The target is a DUF3168 domain-containing protein from Turicibacter sanguinis. Its binding site is a stretch of β-sheet bordered by loops, where aromatic and aliphatic side chains lie among charged ones.

Target sequence: MSYQSYVTQILSDSRLTALLPNRTVYRLKAVSDVKVPYCTYLFYDESGAFYAEGKELETRHYIQIDINSNTDFTEIENVIRTLAKEQGWKKGAVYEDVDSQTGLLFKCLRFSFDY

The starting design is a 64-residue minibinder: MREVDLSNARLVRFEARGRTRELYELPDRPPRYVLYSELNDGWLEVVIDGDDIFPLNRPVEVIR

Predicted starting complex, target first:
């Protein structure tokens, strides 16, 4: 299973998707008529985690999961953090602001994992 | 898809997590920033927060 499919499978957990009107988490960009709250994710970096000659390596993947909402999204954030903890993902930086173009609140949650 | 014309953008160098990153500052007010992401094979709008650069979920298409 690819690392992309691994993440997609985790983010398809019904505990998360049931909180989202569109019942899915989008990679990079949501559909144009998406209903809030919605989530997107992207990979923002990667590095070698282990090297050997012939290189059956683990790679460290850095993922950002964004929540977009016009209302409180604490429950969505908590579920994402629970899913990440169950997988042993390491917590990273967090950013929260208001998108000047949409007026939506958004929060970027970062994690890393070796795969 | 948002189209972005870089002919009016200013190239900005920024230190992020010990690496120099090149961003394009758009002439908007307040300024907007885009970078090319090799990992995502595309241009992304980003925000700067301290020493971090956070991509937004707004992929853009660069035009001349």
């Amino acid at each position: 299973m690819s690392y992309q499919s691994y993440v997609t499978q985790i983010l398809s957990d019904s505990r998360l998707t049931a909180l989202l009107p569109n019942r899915t988490v989008y990679r990079l960009k949501a559909v144009s008529d998406v209903k809030v709250p919605y989530c997107t994710y992207l990979f923002y970096d990667e590095s070698g985690a282990f090297y050997a000659e012939g290189k059956e390596l683990e790679t460290r993947h850095y993922i950002q999961i964004d929540i977009n909402s016009n209302t409180d999204f604490t429950e969505i954030e908590n579920v994402i953090r629970t899913l990440a903890k169950e997988q042993g993902w390491k917590k990273g930086a967090v950013y929260e602001d208001v998108d000047s173009q949409t007026g939506l609140l958004f929060k970027c949650l970062r994690f890393s994992f070796d795969y | 898809m948002r189209e972005v014309d870089l002919s009016n953008a200013r190239l900005v160098r920024f230190e992020a997590r010990g690496r120099t990153r090149e961003l394009y500052e758009l002439p908007d007010r307040p300024p907007r920033y885009v970078l090319y992401s090799e990992l995502n094979d595309g241009w992304l709008e980003v925000v700067i927060d301290g020493d971090d650069i956070f991509p937004l979920n707004r992929p853009v298409e660069v035009i001349r």

All structures and binding effects described here are computed, and none has been measured.

At the outset, the binder's sixth strand lies across the sheet, with F54 against the target's A93, Y95, C108 and R110. The binder's L39 and N40 meet the target's F43 and its neighbours, while the binder's R2 and R58 reach the target loop bearing D99 and Q101.

## Step 1: positions 55 and 57

Together, P55T and N57Q are predicted to impair binding. P55 rests on the target's L42 and hydrogen-bonds through its backbone to Q64, while N57 touches the target's T40. The variant cannot be placed reliably, so its contacts are unknown. Losing proline's rigidity may contribute, but the starting design stays as the working design.

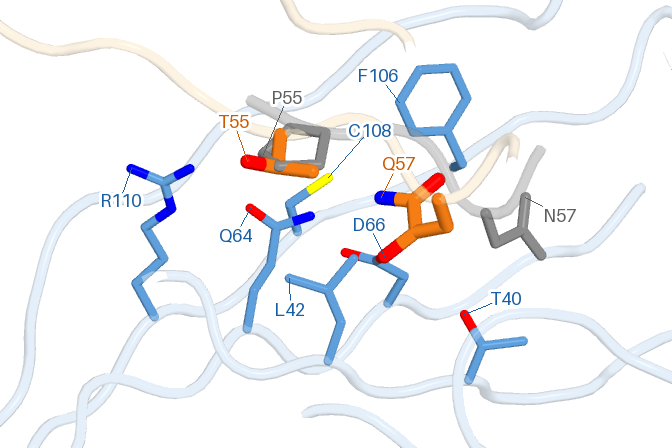
P55T and N57Q near the target's T40, L42 and Q64, with old side chains in gray, new ones in orange and target residues in blue. Each close-up shows one of several predicted models, with close polar atoms joined by dashes; some don't hold up in repeat predictions, and the text doesn't count them.

## Step 2: positions 45 and 54

With E45Q and F54H, predicted affinity is lower, and the pair is dropped. The binder's E45 makes no steady contact, whereas F54 covers a largely nonpolar target patch around A93, Y95 and C108. The more polar histidine is therefore the likelier cause, although the variant's placement is too uncertain to confirm it.

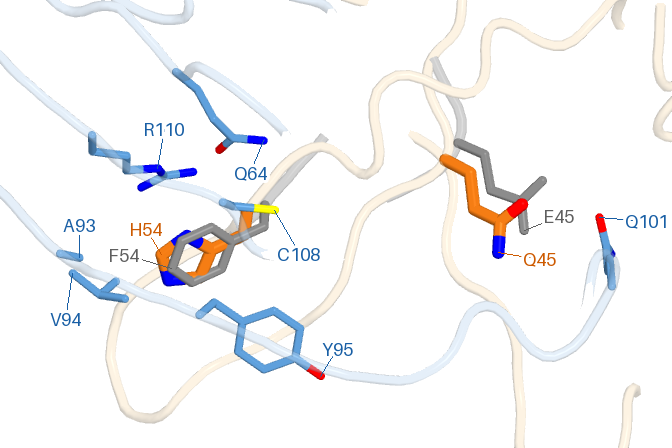
F54H and E45Q, shown with the target's A93, Y95, C108 and R110.

## Step 3: positions 47 and 57

V47I with N57P is predicted to be beneficial, and both enter the working design. Isoleucine keeps valine's contact with the target's Y95. Position 57 leaves the target's T40 for D66, F106 and C108, where proline may offer both a nonpolar surface and a stiffer loop. The binder's R17 and R21 also engage the target's D45, so the gain could have several sources.

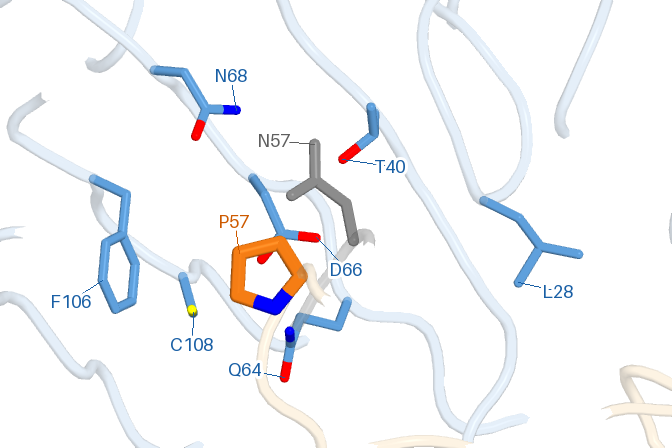
N57P among the target's T40, D66, F106 and C108.

## Step 4: positions 54 and 56

Predicted affinity is far lower with F54N and L56G, and neither is kept. In the working design, F54 lies against the target's Y44, A93 and R110, and L56 against Y95 and F106. The variant has no dependable binding mode, plausibly because both changes strip hydrophobic surface from this aromatic region.

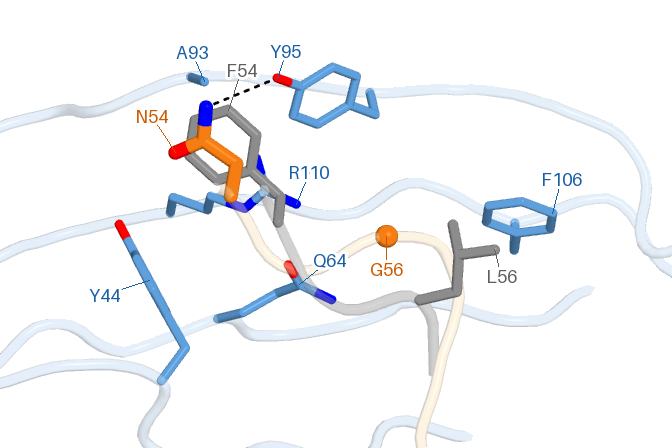
F54N and L56G beside the target's Y44, A93, Y95, F106 and R110.

## Step 5: positions 2 and 39

R2Y and L39W are predicted to impair binding severely and are discarded. R2 pairs with the target's D99 and hydrogen-bonds to Q101, while L39 fits along target residues F43 to E46. Tyrosine cannot form that salt bridge and tryptophan may be too bulky, but with the complex so uncertain, neither explanation can be checked.

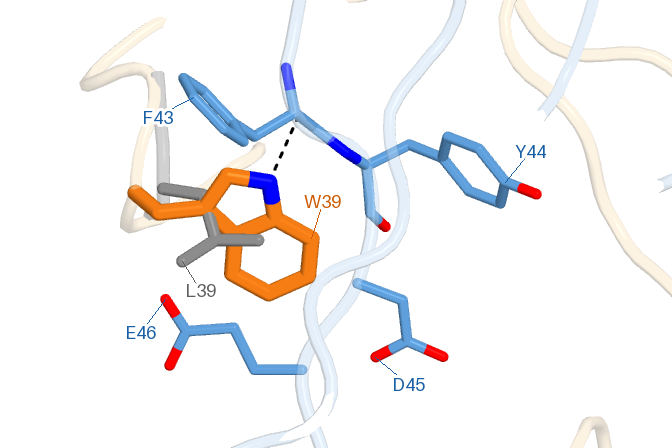
L39W alongside the target's F43, Y44, D45 and E46.

## Step 6: positions 40 and 58

The combination of N40H and R58E is predicted to be strongly deleterious, so the working design stands. N40 hydrogen-bonds to the target's R27 and F43 backbone, a geometry histidine may not reproduce. R58E puts an acid where arginine pairs with the target's D99. Either could matter, and no trustworthy pose emerges to distinguish them.

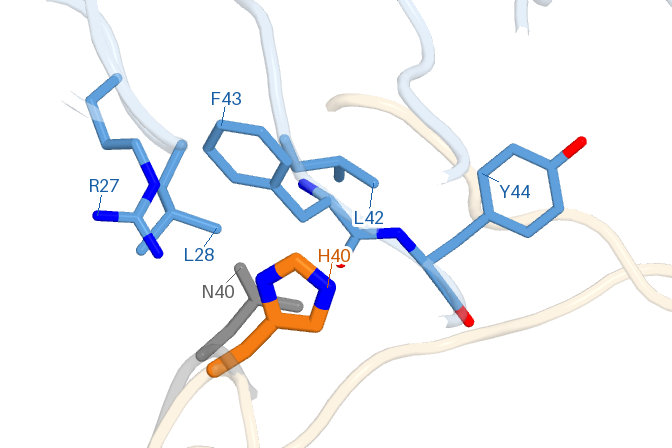
N40H, with the variant laid onto the earlier design's pose, near the target's R27, L28 and F43.

## Step 7: positions 44 and 55

L44W plus P55Y is predicted to be neutral and is not adopted. Tryptophan leans on the target's L28 and L42, which leucine only grazes. Tyrosine retains proline's contacts with the target's L42 and Y44 and the backbone bond to Q64. The binder's L39 and N40 lose their hydrogen bonds to the target's R27, perhaps offsetting the added packing.

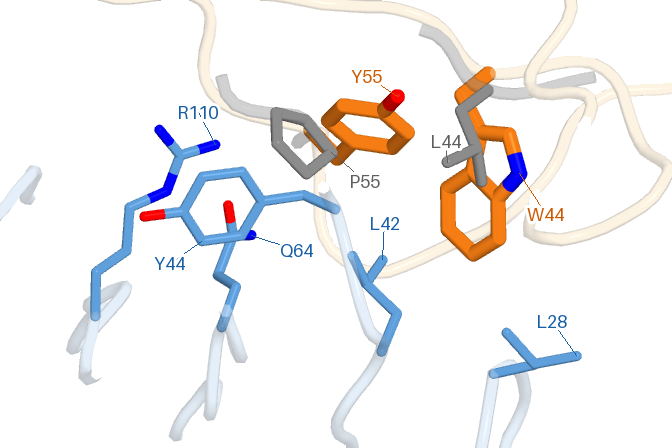
L44W and P55Y with the target's L28, L42, Y44 and Q64.

## Step 8: positions 2 and 58

Predicted affinity is lower for R2Q with R58E, and the pair is set aside. Both arginines give up salt bridges to the target's D99. Q2 still touches the target's Q101 and E58 lies against K29, but the binder's R17 loses its hold on the target's D45. A new negative charge near D99 may be part of the cost.

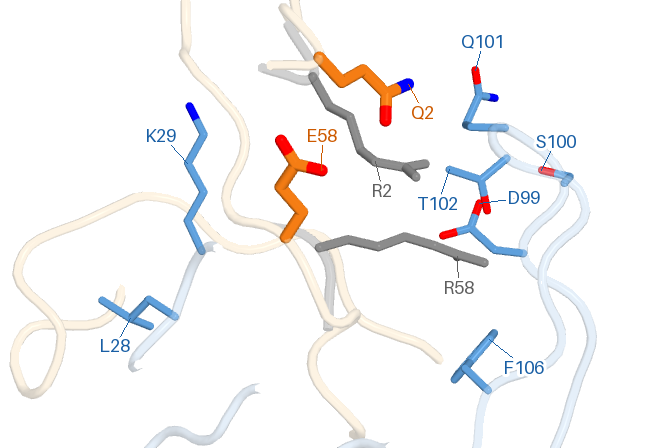
R2Q and R58E near the target's K29, D99 and Q101.

## Step 9: positions 12, 42 and 58

V12I, G42V and R58N together are predicted to improve binding, and all are carried forward. Position 12 has no steady contact before or after. V42 adds a nonpolar contact with the target's L28 that glycine lacks, a plausible source of the gain. N58 only brushes the target, and the binder's R2 also lets go of D99, so those salt bridges appear dispensable here.

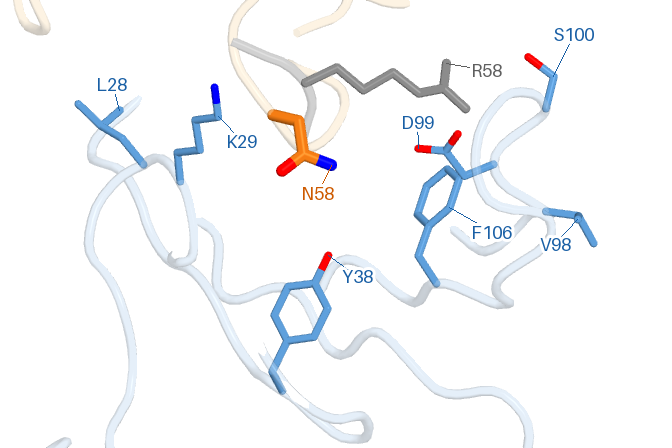
R58N beside the target's L28, K29, Y38 and D99.

## Step 10: positions 14 and 52

With F14V and D52E, predicted affinity is higher, and both join the working design. Neither position touches the target steadily, with either the old or the new side chain. The contacts do not explain this result.

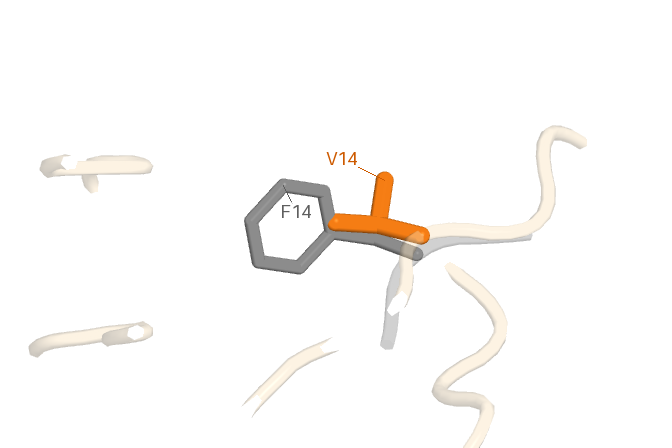
F14V, with no target residue close enough to be drawn.

## Step 11: positions 53 and 55

I53Y and P55Q are predicted to impair binding greatly and are rejected. I53 merely skims the target's Y44, whereas Y53 makes a backbone hydrogen bond to R110. Q55 preserves most of proline's interactions, though the binder's L44 slips off the target's L42. A flexible polar residue may suit position 55 poorly, but the contacts hardly account for so large a loss.

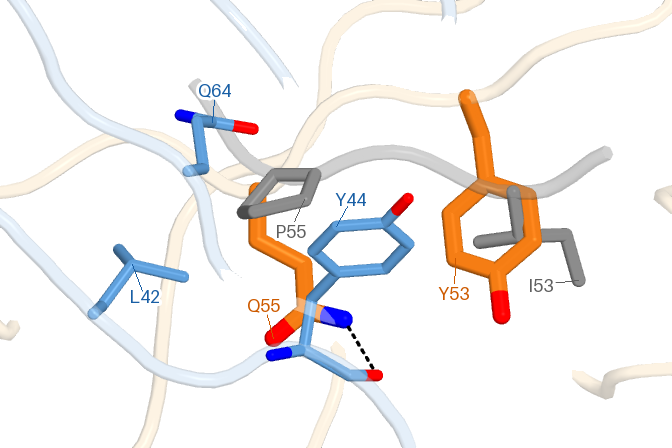
I53Y and P55Q next to the target's L42, Y44 and Q64.

## Step 12: positions 39 and 47

The predicted effect of L39H with I47M is neutral, leaving the working design as it is. Histidine trades leucine's contacts with the target's F43 and D45 for a hydrogen bond to Y3. Methionine, like isoleucine, rests against the target's Y95, suggesting that this ring accepts different nonpolar partners.

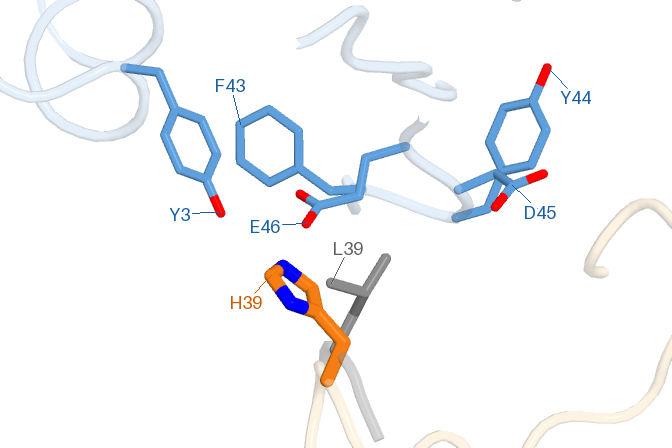
L39H with the target's Y3, F43 and D45.

## Step 13: positions 1 and 57

M1I with P57S gives a much lower predicted affinity, and neither is retained. Position 1 loses its contact with the target's K29. Serine gives up proline's fit against the target's F106 and C108 and scarcely reaches D66. The neighbouring binder residue L56 also leaves F106, as might happen if proline holds this loop in shape.

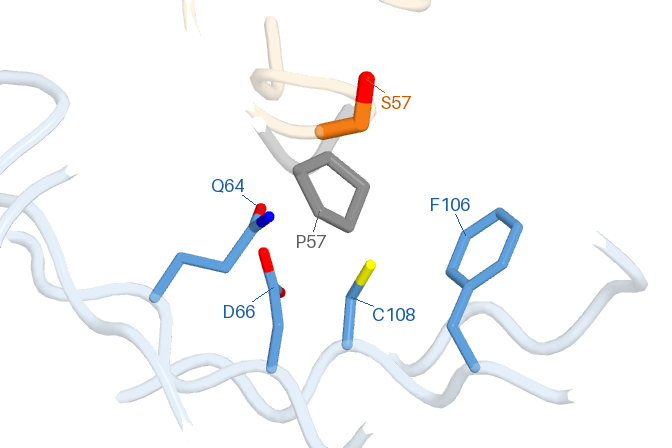
P57S facing the target's D66, F106 and C108.

## Step 14: positions 39 and 44

L39K and L44R are predicted to be highly deleterious and are dropped. K39 still touches the target's F43, and gains a salt bridge to E46 and a hydrogen bond to Y3. R44 stays on the target's L42 and bonds to the L28 backbone. However, the binder's V42 loses the target's L28, and N40 loses R27. Burying charge beside these nonpolar residues may cost more than the new bonds return.

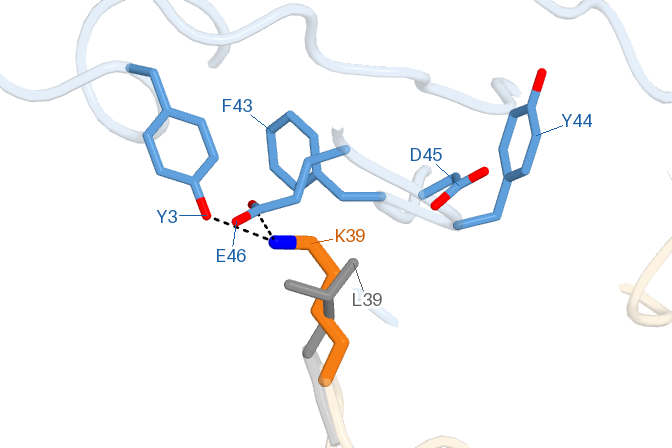
L39K among the target's Y3, F43, D45 and E46.

## Step 15: positions 17, 54 and 56

Predicted affinity is far lower after R17Y, F54H and L56N, so none is kept. Tyrosine cannot maintain R17's salt bridge to the target's D45. The other changes put polar groups where F54 and L56 cover the target's Y44, A93, Y95 and F106. The variant's position is unresolved, and the damage cannot be assigned to any single change.

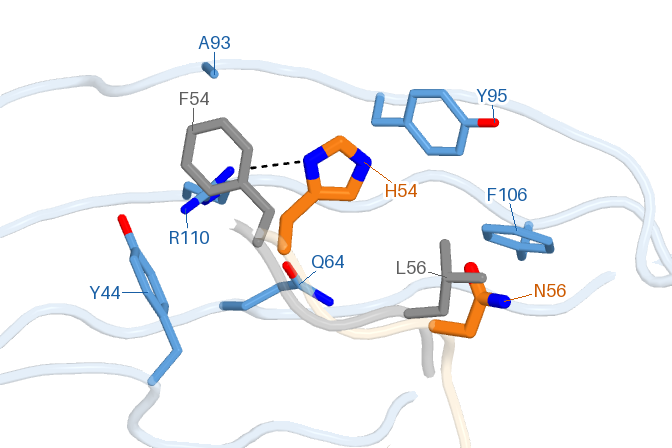
F54H and L56N near the target's Y44, A93, Y95 and F106.

## Step 16: positions 39, 42 and 54

L39M, V42I and F54M are predicted to impair binding and are not taken up. M39 extends along target residues F43 to E46, and I42 keeps valine's contact with the target's L28. M54 retains the target's R110 but shifts from Y44 and A93 to Y95 and C108. All remain nonpolar, so shape may be the issue, perhaps the loss of phenylalanine's flat ring.

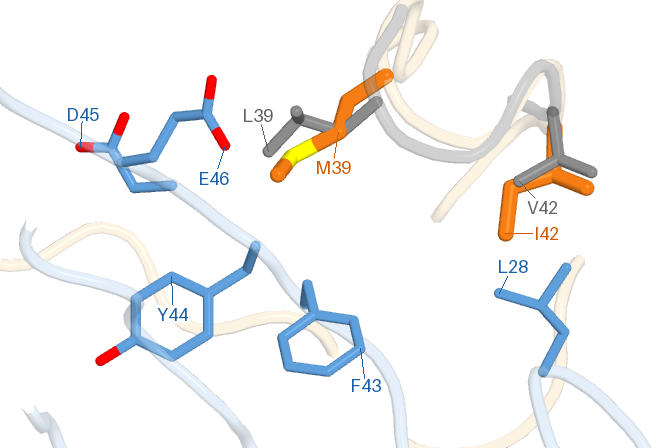
L39M and V42I against the target's L28 and residues F43 to E46.

## Step 17: positions 19, 39 and 55

R19Y, L39A and P55G are predicted to be strongly deleterious, and the working design is unchanged. Position 19 loses its salt bridge to the target's D45, and alanine no longer reaches the target's F43. G55 keeps the backbone bond to the target's Q64 but leaves L42 and Y44. The binder's F54 and L56 lose contacts too, suggesting a general loosening.

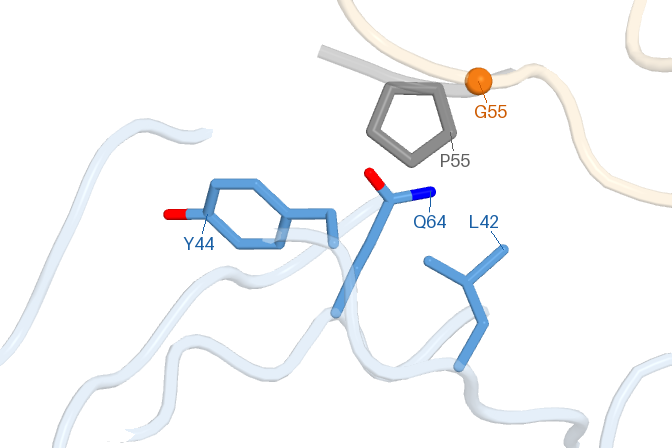
P55G beside the target's L42, Y44 and Q64.

## Step 18: positions 56 and 57

For L56M with P57A, predicted affinity is much lower, and both are discarded. Methionine makes only glancing contact with the target's Y95 and F106, where leucine sits firmly. Alanine retains the target's D66 and F106 but loses C108. Leucine's branched shape and proline's rigid ring may supply a fit that nonpolar character alone cannot.

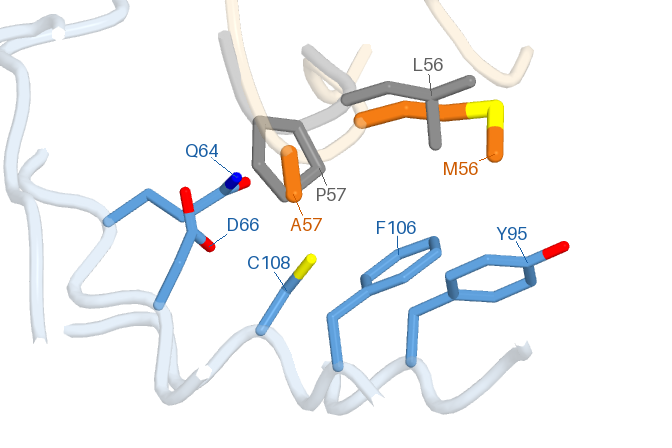
L56M and P57A with the target's D66, Y95, F106 and C108.

## What the target wants

The best design is the one reached at step 10, carrying V12I, F14V, G42V, V47I, D52E, N57P and R58N. Its predicted affinity is far higher than that of the starting design, and its interface is modelled with confidence.

Final sequence: MREVDLSNARLIRVEARGRTRELYELPDRPPRYVLYSELNDVWLEVIIDGDEIFPLPNPVEVIR

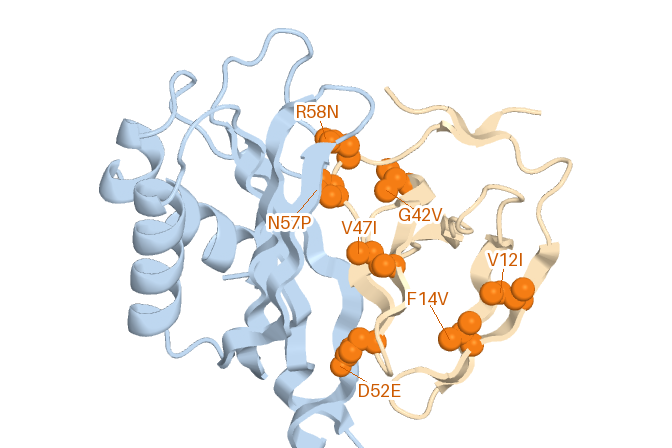
The whole final complex, with the target in pale blue, the binder in pale orange and side chains that differ from the start as orange spheres.

The predictions favor a closely fitting, nonpolar core at binder positions 54 to 57, although every step combines changes and individual roles remain inferences. Phenylalanine is preferred at 54, against the target's Y44, A93 and R110. Proline suits 55, over the target's L42 and Y44, with tyrosine tolerated in one pairing. Leucine at 56 covers the target's Y95 and F106, and proline at 57 meets D66, F106 and C108.

Around that core, the models favor nonpolar binder side chains at 42, 44 and 47, facing the target's L28, L42 and Y95 respectively. Leucine or possibly histidine suits binder position 39, and asparagine at 40 hydrogen-bonds to the target's R27 and F43 backbone. Arginines at binder positions 17 and 19 complement the target's D45, while salt bridges to D99 appear optional.

The predictions argue against shrinking the core side chains or making them polar, against an acid at binder position 58, and against positive charges at 39 and 44 together. New hydrogen bonds and salt bridges are not expected to help if the surrounding nonpolar fit is lost.